# Mutating a minibinder against a DUF4176 domain-containing protein

The target is a DUF4176 domain-containing protein from Enterobacterales.

Target sequence: MRIKEKDGALIDVYAVYWINGKLYFYGLIKDYGLSAFDVDEVKVVDSSMSGEFIFFEDGVFFKPLIAEGLLDDLIEEDLESYRRFIEILKEKEKEKEKEKIDPDFY

Starting minibinder sequence: SANMSPSERRAFDRELKAARKSGRRGGFGEPSEANLIIAPKFERFRELVARAAGVDDPDEVEVVEDNAELQAGFEEILDLVVKLQEELAQ

Every structure here is modeled, and every binding outcome is a prediction drawn from that model, not a measurement.

Round 1. The starting design is the first incumbent, the design to beat. Gln85→Met changes a residue in the binder's third helix that hydrogen-bonds to the target backbone at Val39, Val42 and Val44 and rests against Lys43. If we introduce it, we see looser predicted binding. Methionine lies against target Val39 and Asp40 but makes none of those bonds, suggesting that this stretch of backbone needs a polar partner.

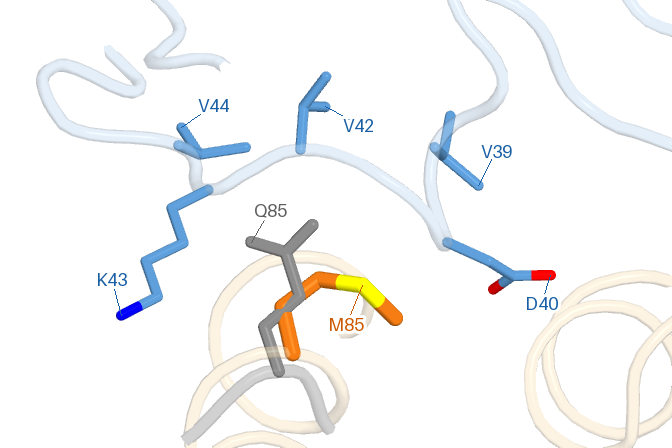
Gln85→Met beside target Val39, Asp40 and Val42 to Val44, with the old side chain gray, the new one orange and target residues blue. Dashes in these pictures mark polar contacts in a single prediction; the text goes by what most predictions agree on, which may be fewer bonds.

Round 2. Arg10→Asn, in the first helix, is paired with Gln85→Trp. The arginine leans on target Tyr32 and forms a salt bridge with Glu77, while the glutamine makes the backbone bonds just described. Set against the incumbent, this variant is predicted to be a far weaker binder. It cannot be placed reliably on the target, so there are no new contacts to read, and neither mutation can be blamed alone.

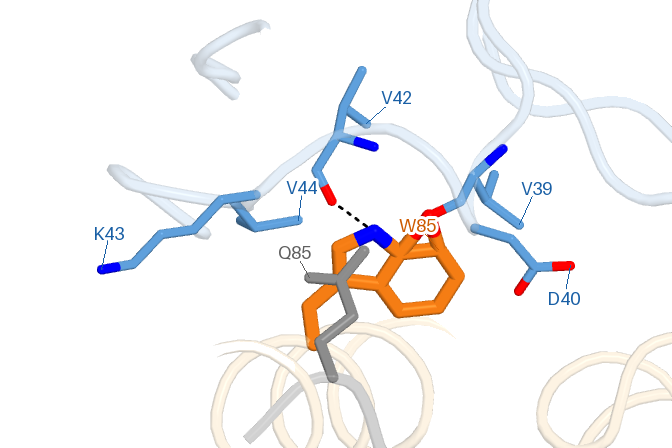
Gln85→Trp with target Val39, Asp40, Val42, Lys43 and Val44.

Round 3. Ser1→Trp replaces a terminal residue that grazes target Glu5 and Glu41, and Arg10→Leu replaces the partner of target Tyr32 and Glu77. This form is expected to grip less tightly. Neither newcomer holds a contact, the binder shifts, and its Arg9 lets go of target Ile29 and Tyr32 and stops bonding to Ser35. Losing the positive charge is a plausible cause, though the tryptophan may contribute.

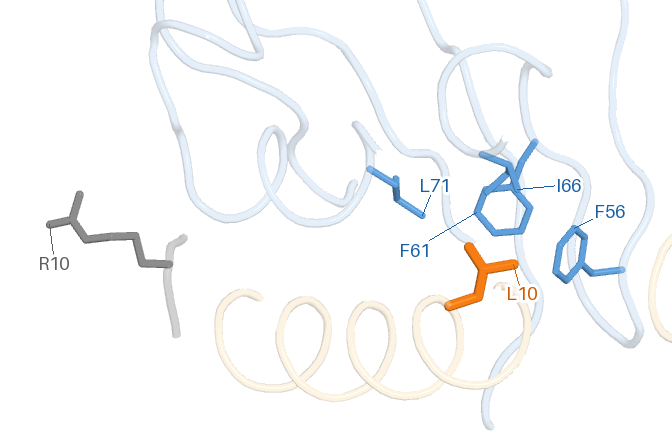
Arg10→Leu, with the old binder laid over the new pose and target Phe56, Phe61, Ile66 and Leu71 drawn.

Round 4. Val64→Lys falls in the loop before the third helix, where valine packs against target Phe55 and shares a backbone hydrogen bond with it. The computed effect on binding is negative. Lysine finds no lasting partner, and binder Glu62 takes over from Glu65 in pairing with target Lys63. A compact, hydrophobic side chain probably suits the aromatic ring better than a long, charged one.

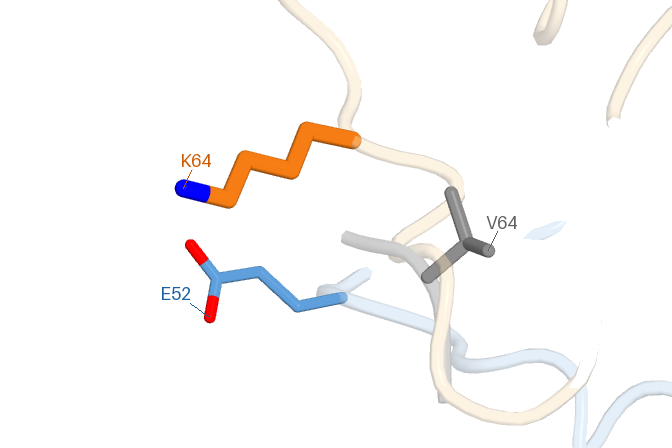
Val64→Lys, with the old binder superimposed on the new pose and target Glu52 drawn.

Round 5. Ser32→Tyr enlarges a loop residue just before the second helix that hydrogen-bonds to target Asp40. Assessed against the target, the variant is predicted to bind less strongly than the incumbent. Tyrosine only brushes target Gly21 and Lys22. Although it also carries a hydroxyl, its ring likely holds that group too far out to reproduce serine's bond.

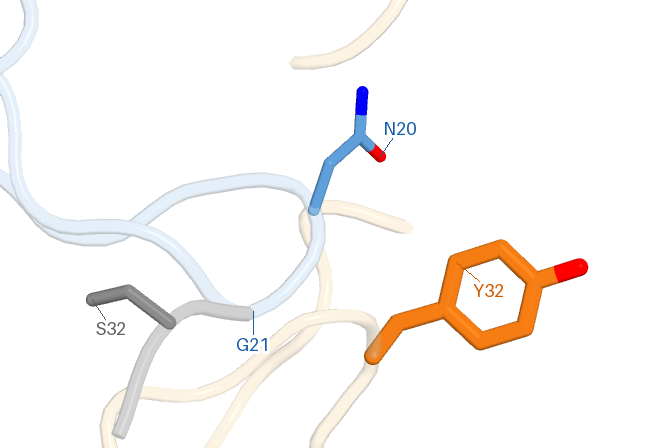
Ser32→Tyr near target Asn20 and Gly21, with the old binder overlaid on the new pose.

Round 6. Arg24→Phe, in the loop after the first helix, comes with Ala34→Ile in the second helix. The old residues just graze target Ile19 and Asp40, respectively. Introduce both, and we see tighter predicted binding, making this the new incumbent. Phe24 remains marginal, but Ile34 packs against target Val39, and binder Phe28, Asn35 and Ile38 gain contacts along target Gly21 to Leu23. The added hydrophobic packing is an appealing explanation, but neither mutation is tested alone.

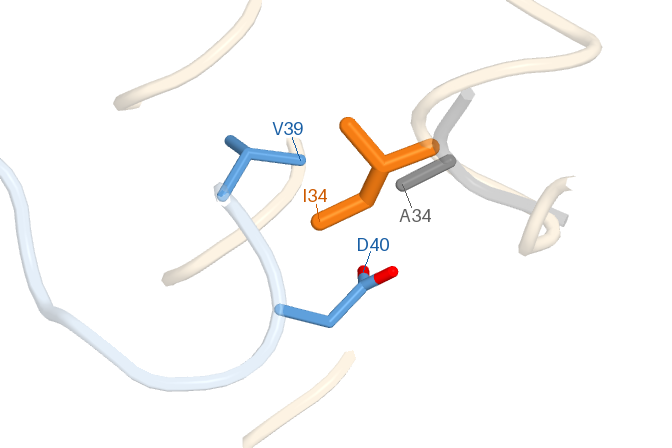
Ala34→Ile with target Val39 and Asp40.

Round 7. Phe42→Leu trims a second-helix residue that sits against target Trp18. Compared with the incumbent, the variant is a stronger binder in the model, and Leu42 is carried forward with Phe24 and Ile34. Leucine touches both Trp18 and Leu23 on the target. Binder Phe45 and Phe74 now reach that tryptophan, while Ile38 and Ala39 leave it, so the smaller side chain may let the helices settle more snugly around the ring.

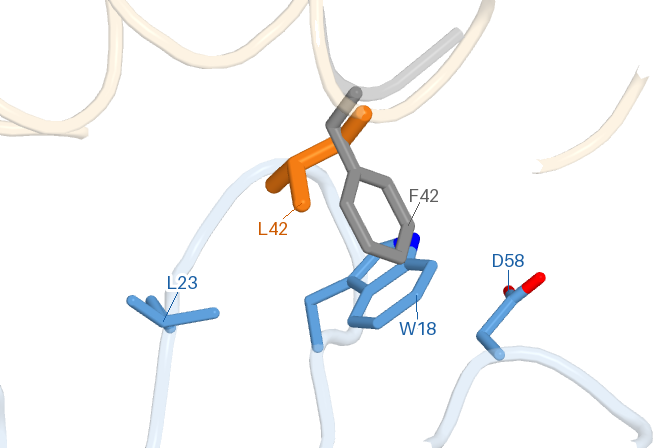
Phe42→Leu with target Trp18, Leu23 and Asp58.

Round 8. Asp66→Leu changes a loop residue with mixed surroundings: it touches the like-charged target Glu52, forms a salt bridge with Lys63 and bonds backbone to backbone with Phe53. The leucine form is predicted to hold the target less tightly. Leu66 makes no stable contact, binder Val64 loses its backbone bond to target Phe55, and binder Glu65 loses its salt bridge. A loosened loop seems to outweigh any relief from charge repulsion in this variant.

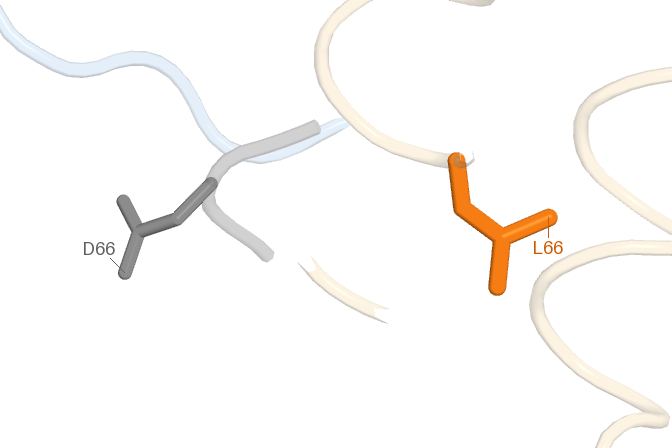
Asp66→Leu, with the old binder laid over the new pose and no target residue near enough to draw.

Round 9. Arg46→Met alters a second-helix residue that lies against target Trp18 and pairs with Asp58. Its modeled effect on binding is negative. Methionine keeps the tryptophan contact but cannot form the salt bridge, and binder Leu42 parts from target Leu23. Arginine apparently does two jobs here, packing with its stem and pairing with its charged tip.

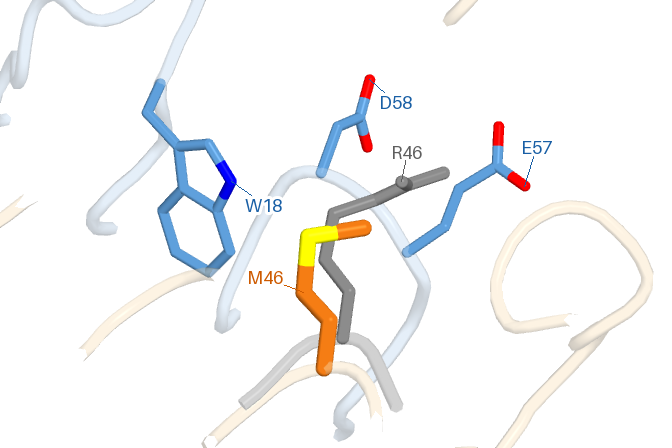
Arg46→Met with target Trp18, Glu57 and Asp58.

Round 10. Arg14→Lys changes a first-helix residue that bridges to target Glu76 and Glu77. Alongside it, Phe74→Leu shrinks a third-helix residue nestled among target Val16, Trp18, Met49 and Val60. When binding is computed, the variant comes out weaker than the incumbent. Lys14 still touches Glu76 but forms neither salt bridge, and Leu74 reaches only Met49 and Val60. Both substitutions look conservative, yet either could cost affinity in the model through shorter reach.

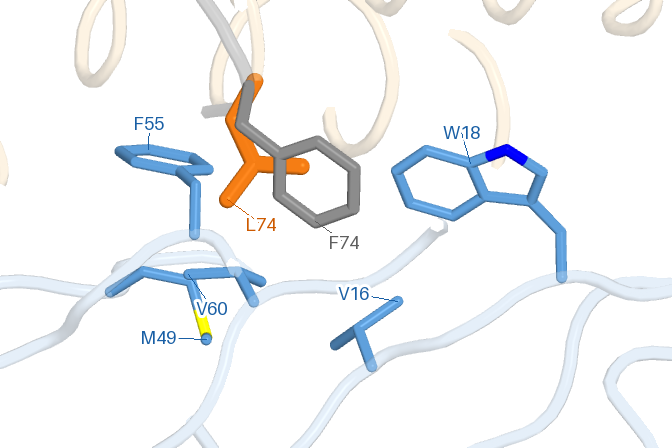
Phe74→Leu with target Val16, Trp18, Met49, Phe55 and Val60.

Round 11. Asp66→Leu returns with Glu75→Gln. The aspartate contacts target Glu52, Phe53 and Lys63, while the third-helix glutamate touches Met49 and bonds to its backbone. If we introduce the pair, predicted binding holds about steady, and the incumbent stays. Leu66 again has no settled partner, but Gln75 hydrogen-bonds to the backbone of both target Ser47 and Met49. Since Asp66→Leu alone is unfavorable, the glutamine may be offsetting its cost.

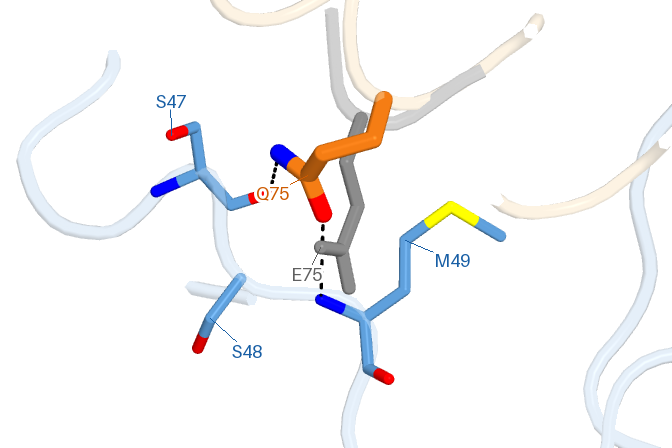
Glu75→Gln with target Ser47, Ser48 and Met49.

Round 12. Arg9→Glu reverses a first-helix charge that pairs with target Glu5, on a residue also contacting Ser35 and Phe37. Val49→Ala shortens a second-helix residue resting on target Phe55. Next to the incumbent, this variant is a weaker predicted binder. Ala49 still meets Phe55, but Glu9 disengages, and binder Arg10 loses target Glu77. Repulsion from this acidic face is a reasonable guess, although the two mutations cannot be separated.

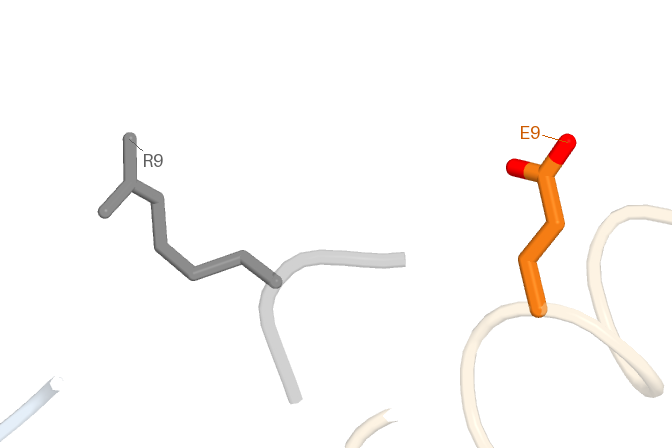
Arg9→Glu, with the old binder superimposed on the new pose and no target residue close enough to show.

Round 13. Gln71→Trp replaces a third-helix residue that touches target Met49 and bonds to its backbone. The tryptophan form grips less tightly in the model. Its ring spreads across target Met49, Phe53, Phe55 and Val60, but glutamine's hydrogen bond disappears, as do those from binder Asp66 and Glu75 to the target backbone. The extra bulk probably displaces interactions worth more than the packing it adds.

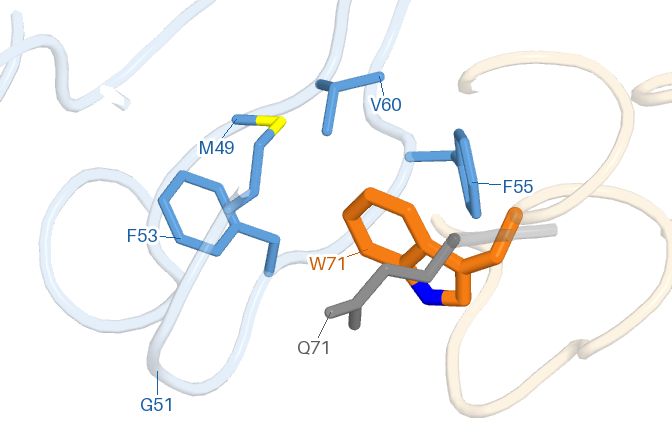
Gln71→Trp with target Met49, Gly51, Phe53, Phe55 and Val60.

Round 14. Ala2→Asp, near the binder's start, joins Arg10→His. Alanine touches target Lys6, and arginine holds Tyr32 and Glu77. The predicted effect of the pair is negative. Asp2 scarcely reaches Lys6, His10 offers Glu77 a hydrogen bond in place of a salt bridge, and binder Asp13 loses its bond to target Tyr32. The shorter, mostly neutral histidine may be a poor substitute, though the aspartate could share the blame.

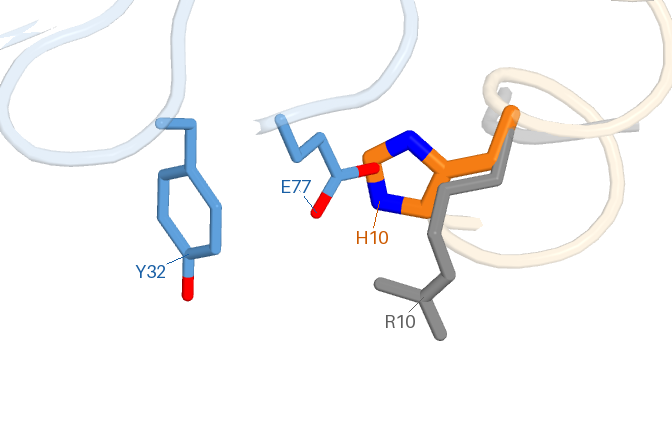
Arg10→His with target Tyr32 and Glu77.

Round 15. Val49→Met and Val64→Lys replace two valines that both rest on target Phe55. Evaluated for binding, the variant is expected to fall short of the incumbent. Met49 keeps its contact, and this time Lys64 retains the backbone bond but still fails to pack on the ring. That missing packing is shared with round 4, making it a likely contributor, while methionine's role is unresolved.

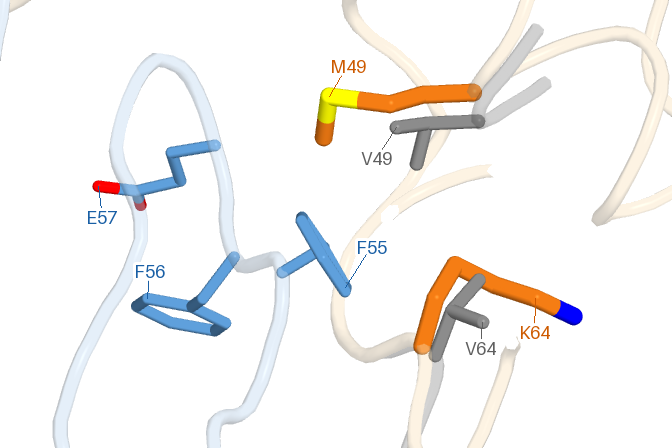
Val64→Lys and Val49→Met with target Phe55, Phe56 and Glu57.

Round 16. Phe74→Asn puts a small polar group where the ring meets target Val16, Trp18, Met49 and Val60. Making this change, we see looser binding in the model. Asparagine touches only Val60, and binder Gln71 and Glu75 lose contacts with target Met49. Together with round 10, this suggests that the hydrophobic patch needs a large, nonpolar side chain to span it.

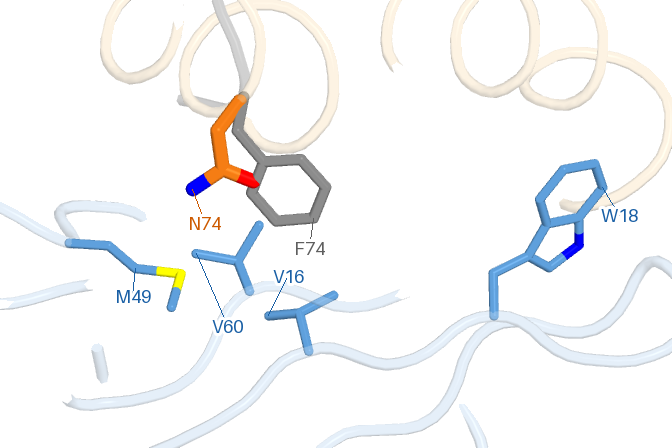
Phe74→Asn with target Val16, Trp18, Met49 and Val60.

Round 17. Leu16→Trp enlarges a first-helix residue that leans on target Tyr24. Set against the incumbent, the variant is computed to be a weaker binder. Tryptophan reaches target Tyr17, Ile19, Tyr24, Tyr26 and Ala36, while binder Arg14 stops packing against target Glu76. These contacts do not readily explain the result.

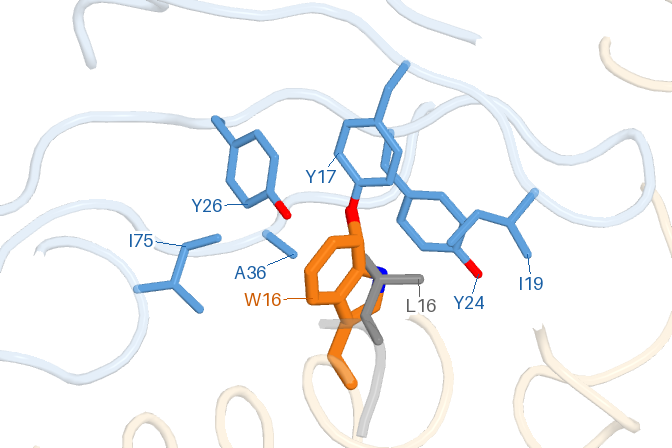
Leu16→Trp with target Tyr17, Ile19, Tyr24, Tyr26, Ala36 and Ile75.

Round 18. Phe24→Arg restores the starting residue where phenylalanine skims target Ile19, and Asp66→Leu again replaces the neighbor of target Glu52, Phe53 and Lys63. This form is predicted to grip more tightly and becomes the incumbent. Arg24 only grazes target Asn20, but Leu66 now keeps the backbone bond to target Phe53 and packs against Phe53 and Val60. Leucine seems to pay off when the loop stays seated, unlike in rounds 8 and 11. The contacts do not show how Arg24 might allow that, so the gain belongs to the pair.

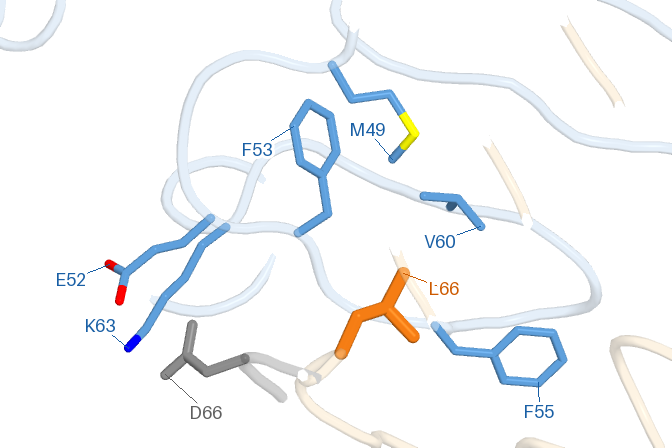
Asp66→Leu with target Met49, Glu52, Phe53, Phe55, Val60 and Lys63.

The round 18 design is the best overall. It differs from the start by Ala34→Ile, Phe42→Leu and Asp66→Leu, and is predicted to bind far better, with a confidently modeled interface.

Final sequence: SANMSPSERRAFDRELKAARKSGRRGGFGEPSEINLIIAPKLERFRELVARAAGVDDPDEVEVVELNAELQAGFEEILDLVVKLQEELAQ

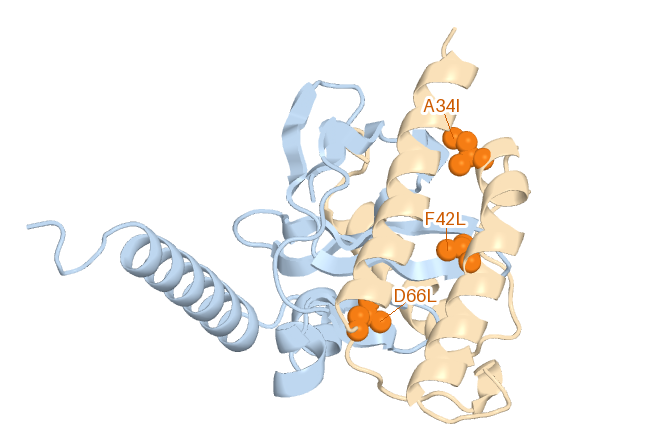
The whole final complex, with the target pale blue, the binder pale orange and side chains that differ from the start as orange spheres.

What does this target want from a binder? The predictions favor well-fitted hydrophobic side chains over the surface around target Trp18, Met49, Phe55 and Val60. On the binder, that means a large ring at 74, leucine over phenylalanine at 42, and valine at 64. Isoleucine at 34 and leucine at 66 belong to the best combination, but the first is never tested alone and the second depends on its context.

They also favor long, positive side chains facing the target's acids. Binder Arg46 pairs with target Asp58, while binder Arg10, Arg14, Lys17, Arg20 and Lys21 face target Glu57, Asp72, Glu76 and Glu77. The case for keeping binder Arg9, Arg10 and Arg14 rests on paired mutations. Hydrogen-bonding groups matter too: serine at 32 for target Asp40, glutamines at 71 and 85 for the target backbone, and the loop backbone at 64 and 66 for target Phe55 and Phe53.

The predictions disfavor removing those positive charges, placing lysine at 64 or asparagine at 74, and trading a side-chain hydrogen bond for bulk. Tryptophan at binder position 16 or 71 touches more of the target, yet lowers predicted binding in both places.